# Side-chain changes in a minibinder against a protein tyrosine phosphatase family protein

The target was a protein tyrosine phosphatase family protein from Verrucomicrobiae.

Target sequence: MSNLEHIRNFLRINDQLATSGMPKPEDFVAMQRSGFEVVINLALPTSDDAVSNEGELVSAQGMTYVHIPVKFEAPQTSDFERFSRMLRACDGQKVFVHCAANFRVSAFVFLHRVRHGADRSVAEQDLTRVWEPDDRWREFLNNSLLGWGLPPLQNNSP

Starting binder sequence: MRYFLFRLKSEDEIYYIFASLRRAMREEERRLGKKYRLAWYFDDENDNFYAKFYHDGKLIYLLKFILE

The predicted pose of the binder on its target:
Amino acid sequence: MSNLEHIRNFLRINDQLATSGMPKPEDFVAMQRSGFEVVINLALPTSDDAVSNEGELVSAQGMTYVHIPVKFEAPQTSDFERFSRMLRACDGQKVFVHCAANFRVSAFVFLHRVRHGADRSVAEQDLTRVWEPDDRWREFLNNSLLGWGLPPLQNNSP
Amino acid sequence: MRYFLFRLKSEDEIYYIFASLRRAMREEERRLGKKYRLAWYFDDENDNFYAKFYHDGKLIYLLKFILE
Repeated sequence: MSNLEHIRNFLRINDQLATSGMPKPEDFVAMQRSGFEVVINLALPTSDDAVSNEGELVSAQGMTYVHIPVKFEAPQTSDFERFSRMLRACDGQKVFVHCAANFRVSAFVFLHRVRHGADRSVAEQDLTRVWEPDDRWREFLNNSLLGWGLPPLQNNSP
Repeated sequence: MRYFLFRLKSEDEIYYIFASLRRAMREEERRLGKKYRLAWYFDDENDNFYAKFYHDGKLIYLLKFILE
């Protein structure tokens, strides 16, 4: 793991799940060496520093690759459902999830964990270690939580 | 390179296929040492769900999934 902690906004969620911003090509070797089996990418192909042949690099290291592009300006419930369903399909595997800055990923991982019974305060803490979601992402998260009958994120008040 | 087309009744089938293929490929690797890997792509702008199938790092199949 020490070789992965340099990646933008890297966060280890637990023994089976780590998240980050955009890796460099050499980081996929380090992921395999750390025992990761699946790489899920939520960034657009047009993201800054996107690795144009990422799927090929990940596959060449012997890992599974999944690309679910999520527009930062327009997150959709269908994007989240694809991510959450795919992550569930990887149950029992060590998964690395990234986008450009871990903003999209940390938000989706938060929702995934809360829906599946994780401690709400722990999930919120992990999210806010990466960023305080902007107004659009906070609204998306709160609409999802409300739809599940759960309280919204607390406002960021002085 | 070969091209395979799969017609699906719903997007739900993608997740089942993903898990089943991944499990089968891991078993083949354990038994026979064959390194099969898949890269999965969700391309909403073209309503195109597909996977690239690799053997020892080389692309050999494209698998395309069409929702009916």

All structures and effects on binding described here were computed, and none has been tested experimentally.

## The first helix and the second strand

The first variant changed the binder's glutamate 11 to glutamine, tyrosine 15 to leucine and phenylalanine 18 to tryptophan, all in its first helix. Glu11 had formed a salt bridge with target Arg82, Tyr15 had rested on target Arg82, Arg85 and Met86, and Phe18 on target Thr64, Val66, Met86, Ala89 and Cys90. Predicted affinity decreased sharply. Trp18 kept its partners, but the salt bridge vanished and Leu15 reached only Arg85, and either loss may have mattered.

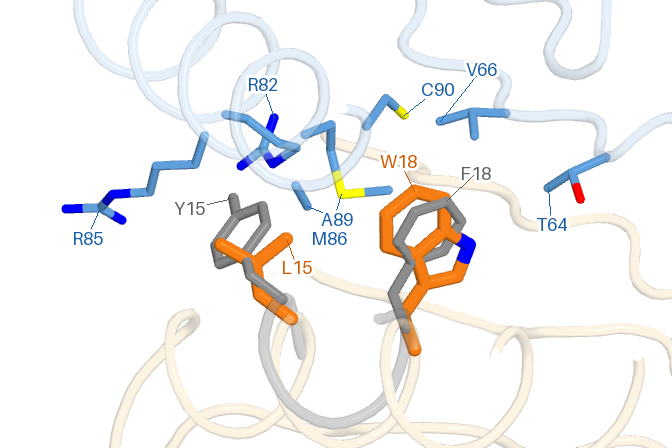
Phenylalanine 18 to tryptophan and tyrosine 15 to leucine near target Val66, Arg85 and Met86, with old side chains gray, new ones orange and target residues blue. Here and below, any dashes link polar atoms that lie close in one sampled model; the discussion ignores those that don't recur across predictions.

Next, tyrosine 15 to phenylalanine removed the hydroxyl from the ring lying against target Arg82, Arg85 and Met86. This was predicted to be harmless, though no gain, and the starting sequence remained the working design. Phe15 retained those neighbors, suggesting that the ring did the work.

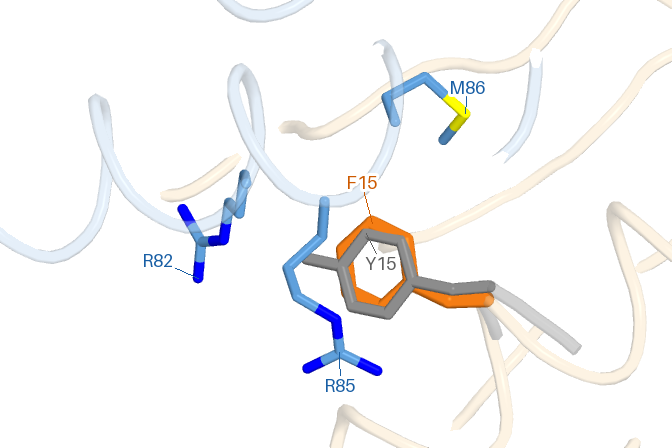
Tyrosine 15 to phenylalanine beside target Arg82, Arg85 and Met86.

Another variant combined tyrosine 41 to proline, aspartate 44 to threonine and tyrosine 54 to phenylalanine. Tyr41, in the binder's second strand, had covered target Tyr65 and His67; the loop residue Asp44 had paired with target Arg82; and Tyr54, in the third strand, had touched target Ser59. The calculation strongly disfavored the combination. All three positions lost most or all of their contact, and proline may also have distorted the strand.

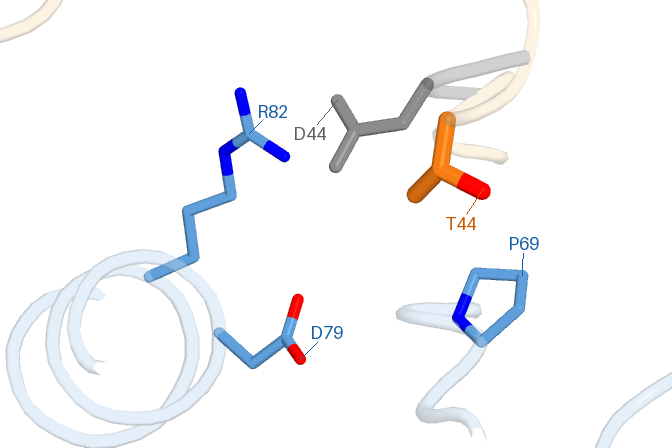
Aspartate 44 to threonine near target Pro69, Asp79 and Arg82.

Aspartate 12 to asparagine neutralized a helix residue that had formed a salt bridge with target Arg85. Predicted affinity was essentially unchanged, and Asp12 stayed. Asn12 hydrogen-bonded to the same arginine, apparently an adequate substitute.

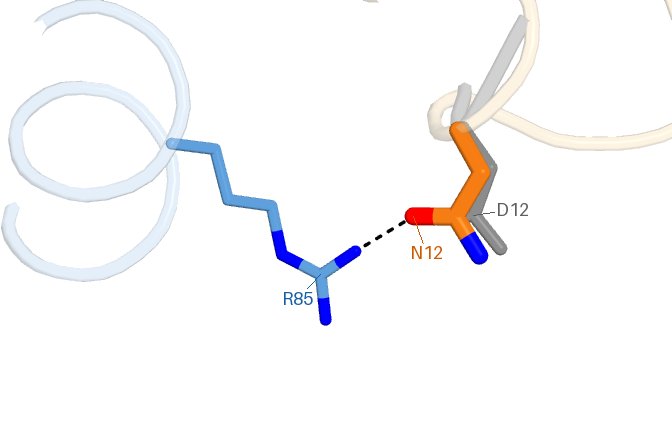
Aspartate 12 to asparagine beside target Arg85.

Phenylalanine 18 to isoleucine came with arginine 26 to methionine and tyrosine 54 to glutamine. Phe18 had covered the largely nonpolar patch around target Val66 and Met86, Arg26 had paired with target Glu37, and Tyr54 had met target Ser59. The variant came out far behind in the prediction. Ile18 reached only Met86, Met26 had no lasting partner, and Gln54 merely grazed the target. Poorer coverage of the patch was one plausible cause.

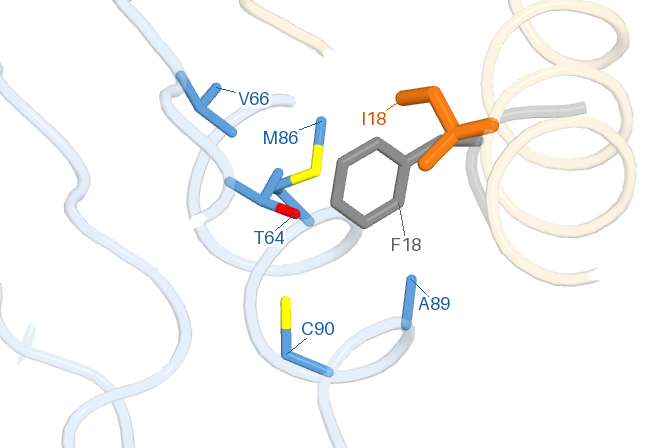
Phenylalanine 18 to isoleucine near target Thr64, Val66, Met86, Ala89 and Cys90.

The following variant changed aspartate 12 to tryptophan, alanine 39 to methionine and phenylalanine 42 to asparagine. Asp12 had paired with target Arg85, and Ala39 had sat against target Gly55 and Tyr65. Phe42, in the second strand, had made a backbone hydrogen bond to target His67 while contacting target Ile68, Arg82 and Met86. The predicted effect was strongly negative. Trp12 leaned on Arg85 and Met39 added Ser59, but Asn42, keeping the backbone bond, touched only Ile68. A small polar residue may have left this groove underfilled.

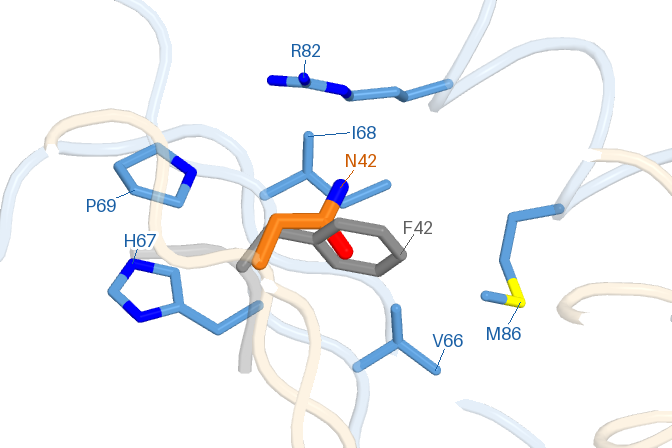
Phenylalanine 42 to asparagine near target His67, Ile68, Arg82 and Met86.

Glutamate 11 to lysine, tyrosine 15 to alanine and phenylalanine 42 to isoleucine together altered residues that had all contacted target Arg82. The set was predicted to be harmful. Lys11 scarcely reached that arginine, and neither Ala15 nor Ile42 touched target Met86. Both charge reversal and lost aromatic packing could have contributed.

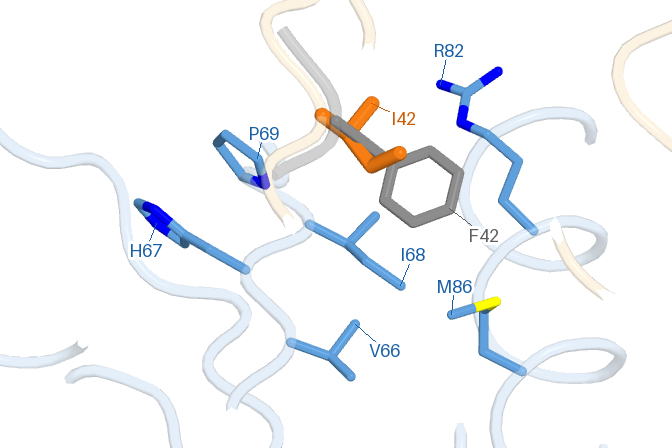
Phenylalanine 42 to isoleucine near target Ile68, Arg82 and Met86.

Tyrosine 15 to leucine was then joined by leucine 38 to alanine and tyrosine 41 to leucine. Tyr15 had lain on the target helix bearing Met86, Leu38 had bonded through its backbone to target Tyr65, and Tyr41 had covered target Tyr65 and His67. Predicted affinity decreased greatly. The modeled binder had no reliable placement, so contacts could not explain the result.

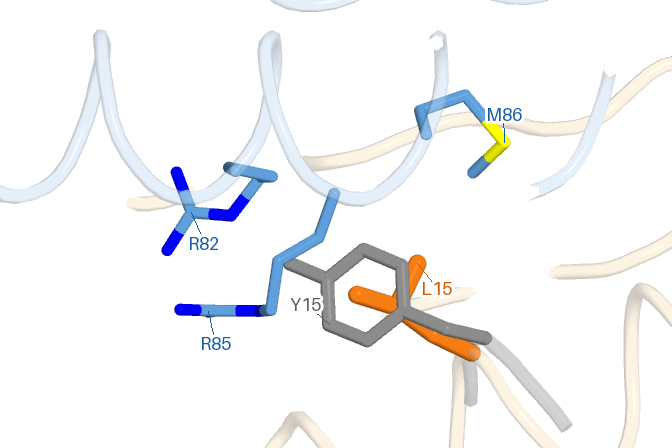
Tyrosine 15 to leucine with target Arg82, Arg85 and Met86.

## The strand pairing and its surroundings

Arginine 37 to alanine shortened a second-strand residue that had touched target Ser59, Gly62 and Met63 and hydrogen-bonded to the Gly62 backbone. The calculation favored this change, and it entered the working design. Ala37 still met Ser59 and Gly62, while binder Arg22 gained a hydrogen bond to target Thr64 and binder Trp40 reached target Met86. Removing bulk may have let the binder settle more comfortably.

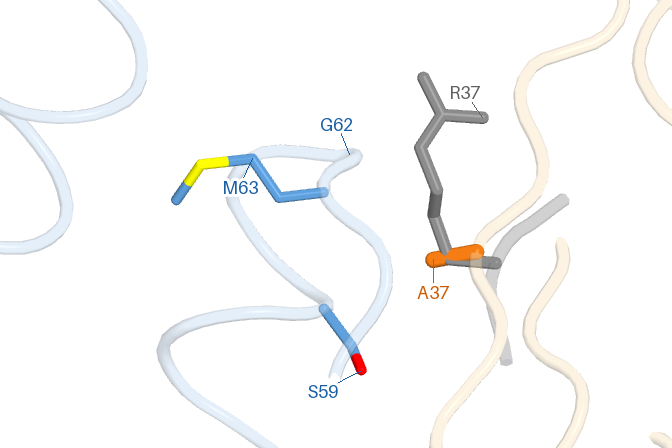
Arginine 37 to alanine beside target Ser59, Gly62 and Met63.

Serine 20 to glutamate altered a helix position without persistent target contact. The predicted effect was neutral, and the change was not kept. Glu20 likewise found no partner, although a salt bridge between binder Arg26 and target Glu37 reappeared.

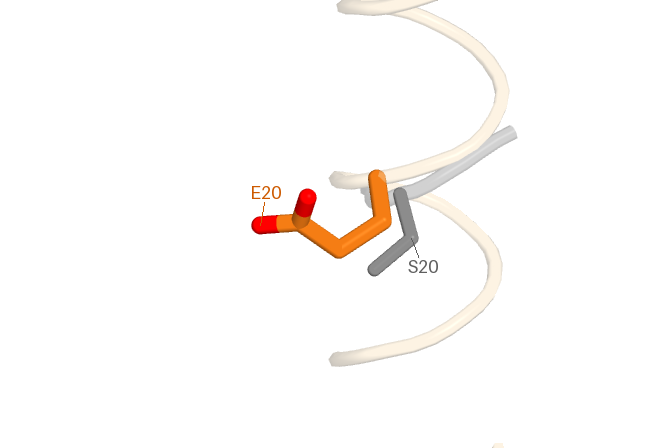
Serine 20 to glutamate, with no target residue close enough to draw.

Tyrosine 41 to leucine, now made alone, replaced the ring spanning target Tyr65 and His67. The variant came out behind in the prediction. Leu41 held Tyr65 but lost His67, suggesting that a broad ring was better suited to bridging these aromatic side chains.

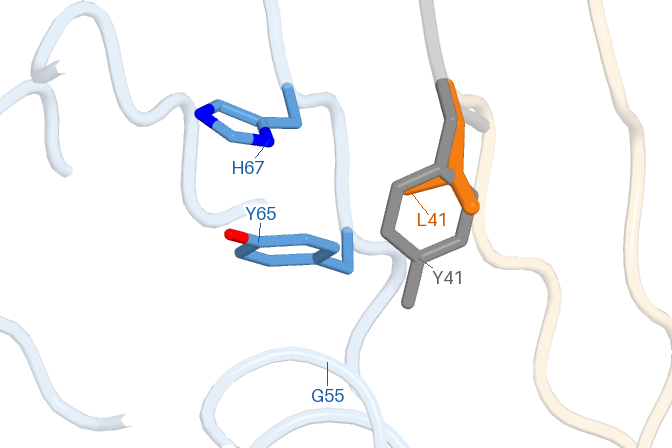
Tyrosine 41 to leucine near target Gly55, Tyr65 and His67.

Alanine 37 to leucine enlarged the residue facing target Ser59 and Gly62. Predicted affinity decreased steeply. Leu37 kept both neighbors, while binder Trp40 lost target Met86. Since alanine outperformed both arginine and leucine, space here was probably limited, especially for a branched side chain, although the contacts alone did not explain so large a drop.

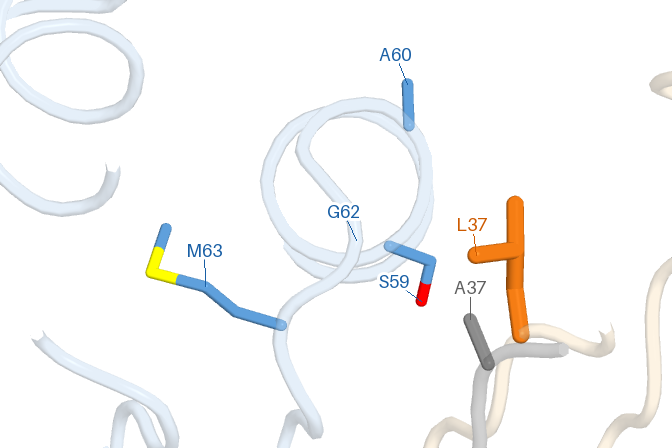
Alanine 37 to leucine near target Ser59, Ala60, Gly62 and Met63.

Lysine 35 to leucine, tyrosine 41 to serine and phenylalanine 49 to aspartate came together. The loop residue Lys35 had lacked a regular partner, Tyr41 had spanned target Tyr65 and His67, and Phe49, in the third strand, had touched target Arg82. The combination was predicted to be very harmful. Leu35 reached target Gly62, but Ser41 only brushed His67, and Asp49 formed no salt bridge with Arg82. Losing the rings probably outweighed the new contact.

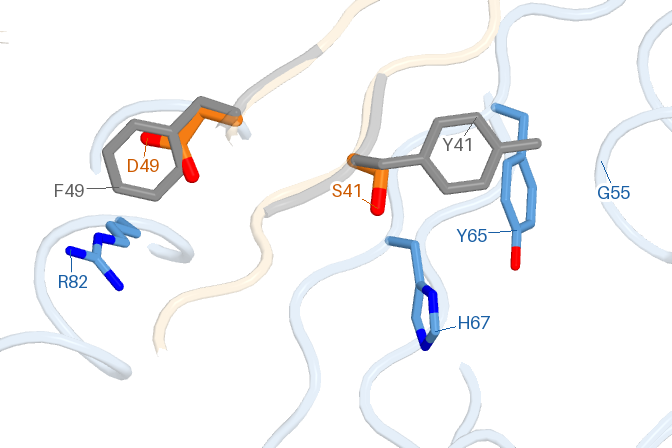
Tyrosine 41 to serine and phenylalanine 49 to aspartate near target Tyr65, His67 and Arg82.

## The region around target Arg82 and nearby contacts

A further variant changed alanine 19 to methionine, phenylalanine 42 to arginine and phenylalanine 49 to tryptophan. Ala19, in the helix, had made no sustained contact; Phe42 had occupied the groove of target Ile68, Arg82 and Met86; and Phe49 had met only Arg82. The variant came out ahead in the prediction and became the working design. Met19 reached target Ala89, and Trp49 spread across Ile68, Arg82 and Met86. Arg42 kept the backbone bond and lay against Ile68 and Arg82, despite sharing the latter's charge. Added packing may have offset that repulsion, but no single change could be credited.

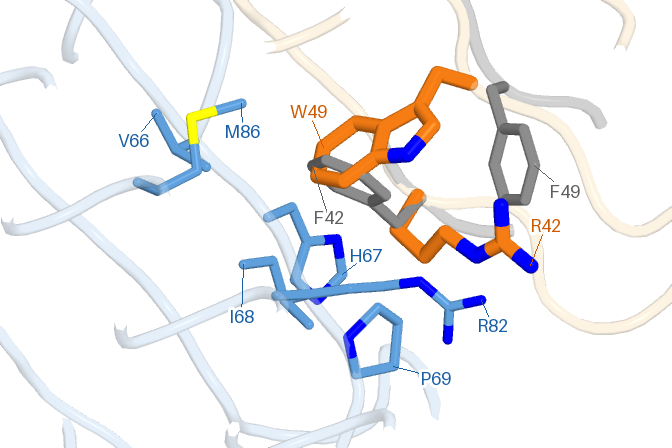
Phenylalanine 42 to arginine and phenylalanine 49 to tryptophan near target Ile68, Arg82 and Met86.

Tyrosine 41 to proline was next made by itself, removing the ring over target Tyr65 and His67. It was heavily disfavored by the calculation. Pro41 hardly reached His67, and binder Arg42 slipped off target Ile68 and Arg82. Proline probably disturbed the strand as well as forfeiting the aromatic contact.

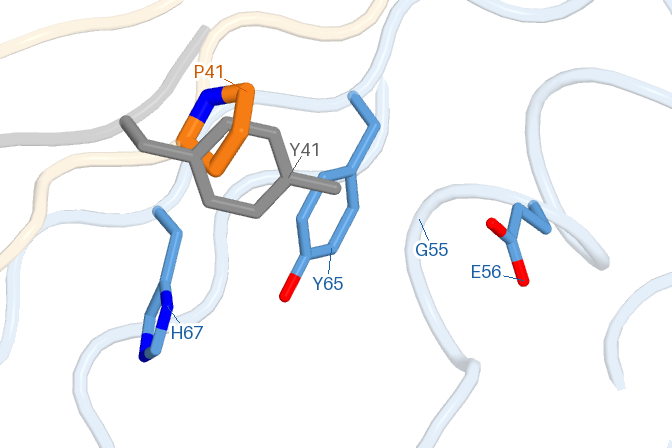
Tyrosine 41 to proline near target Tyr65 and His67.

Aspartate 44 to isoleucine removed a charge that had attracted target Arg82 but lay close to target Asp79. Predicted affinity held steady, and Asp44 was retained. Ile44 rested on target Pro69 while binder Asp47 picked up a salt bridge to Arg82, which may have compensated.

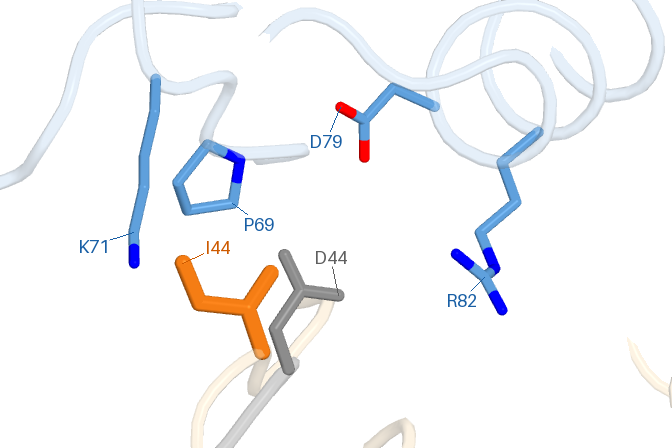
Aspartate 44 to isoleucine near target Pro69, Asp79 and Arg82.

Isoleucine 14 to valine and arginine 22 to glutamine, both in the helix, accompanied lysine 64 to arginine in the fourth strand. Ile14 had grazed target Met86, Arg22 had hydrogen-bonded to target Thr64 and Gln93, and Lys64 had made no lasting contact. The set was predicted to be harmless but no better, and was not adopted. Gln22 preserved both hydrogen bonds, suggesting that charge was unnecessary there; the other positions remained peripheral.

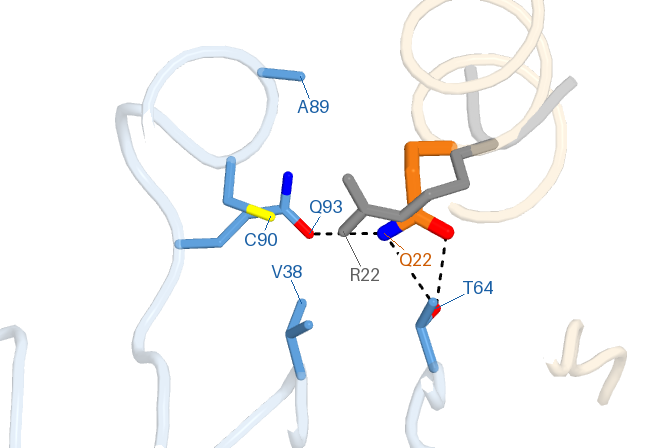
Arginine 22 to glutamine near target Thr64 and Gln93.

Methionine 19 to lysine was combined with tryptophan 40 to leucine and arginine 42 to phenylalanine. Met19 had touched target Ala89, Trp40 had covered target Val66 while pairing with the backbone of target Tyr65 and His67, and Arg42 had contacted target Ile68 and Arg82. The variant came out level in the prediction, leaving the working design unchanged. Lys19 still reached Ala89, Leu40 met target Met86, and the backbone bonds survived. Phe42 removed the like-charge pairing, but binder Asp44 lost its salt bridge to Arg82, so gains and losses may have canceled.

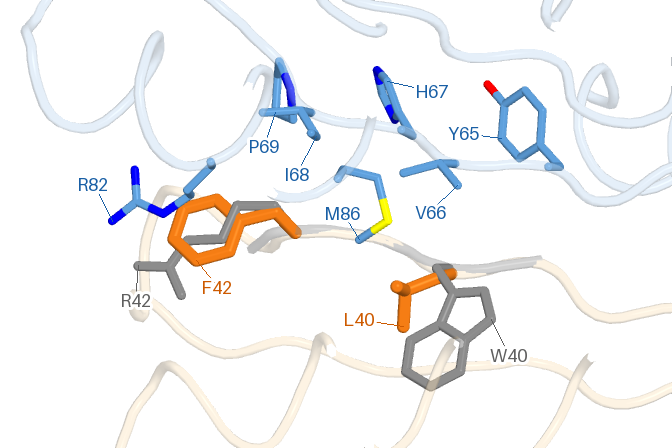
Tryptophan 40 to leucine and arginine 42 to phenylalanine near target Val66, His67, Arg82 and Met86.

## What the predictions favored

The best design carried Met19, Ala37, Arg42 and Trp49. Its predicted affinity exceeded that of the start, and its interface was modeled with confidence.

Final binder sequence: MRYFLFRLKSEDEIYYIFMSLRRAMREEERRLGKKYALAWYRDDENDNWYAKFYHDGKLIYLLKFILE

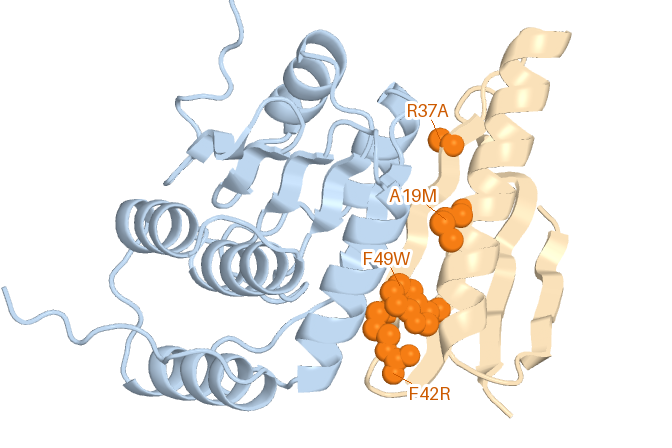
The final complex, with the target pale blue, the binder pale orange and side chains differing from the start as orange spheres.

The predictions favored a binder whose residues 38, 40 and 42 paired through their backbone with target Tyr65 and His67. Single changes gave the clearest guidance: a small residue at binder position 37, and tyrosine over leucine or proline at 41. Either tyrosine or phenylalanine suited position 15.

Combined changes suggested, less firmly, keeping the binder's Phe18 on the patch around target Val66 and Met86, Glu11 beside target Arg82, and large side chains at 42 and 49, with tryptophan at 49 in the best design. A long side chain at 19 could reach target Ala89. Neutral hydrogen-bonding residues appeared sufficient at 12 and 22, and positions 20 and 44 tolerated the changes tried. The features to avoid, according to the calculations, were bulk at 37, proline at 41 and, probably, smaller replacements for the rings that covered this target's strand and neighboring helix.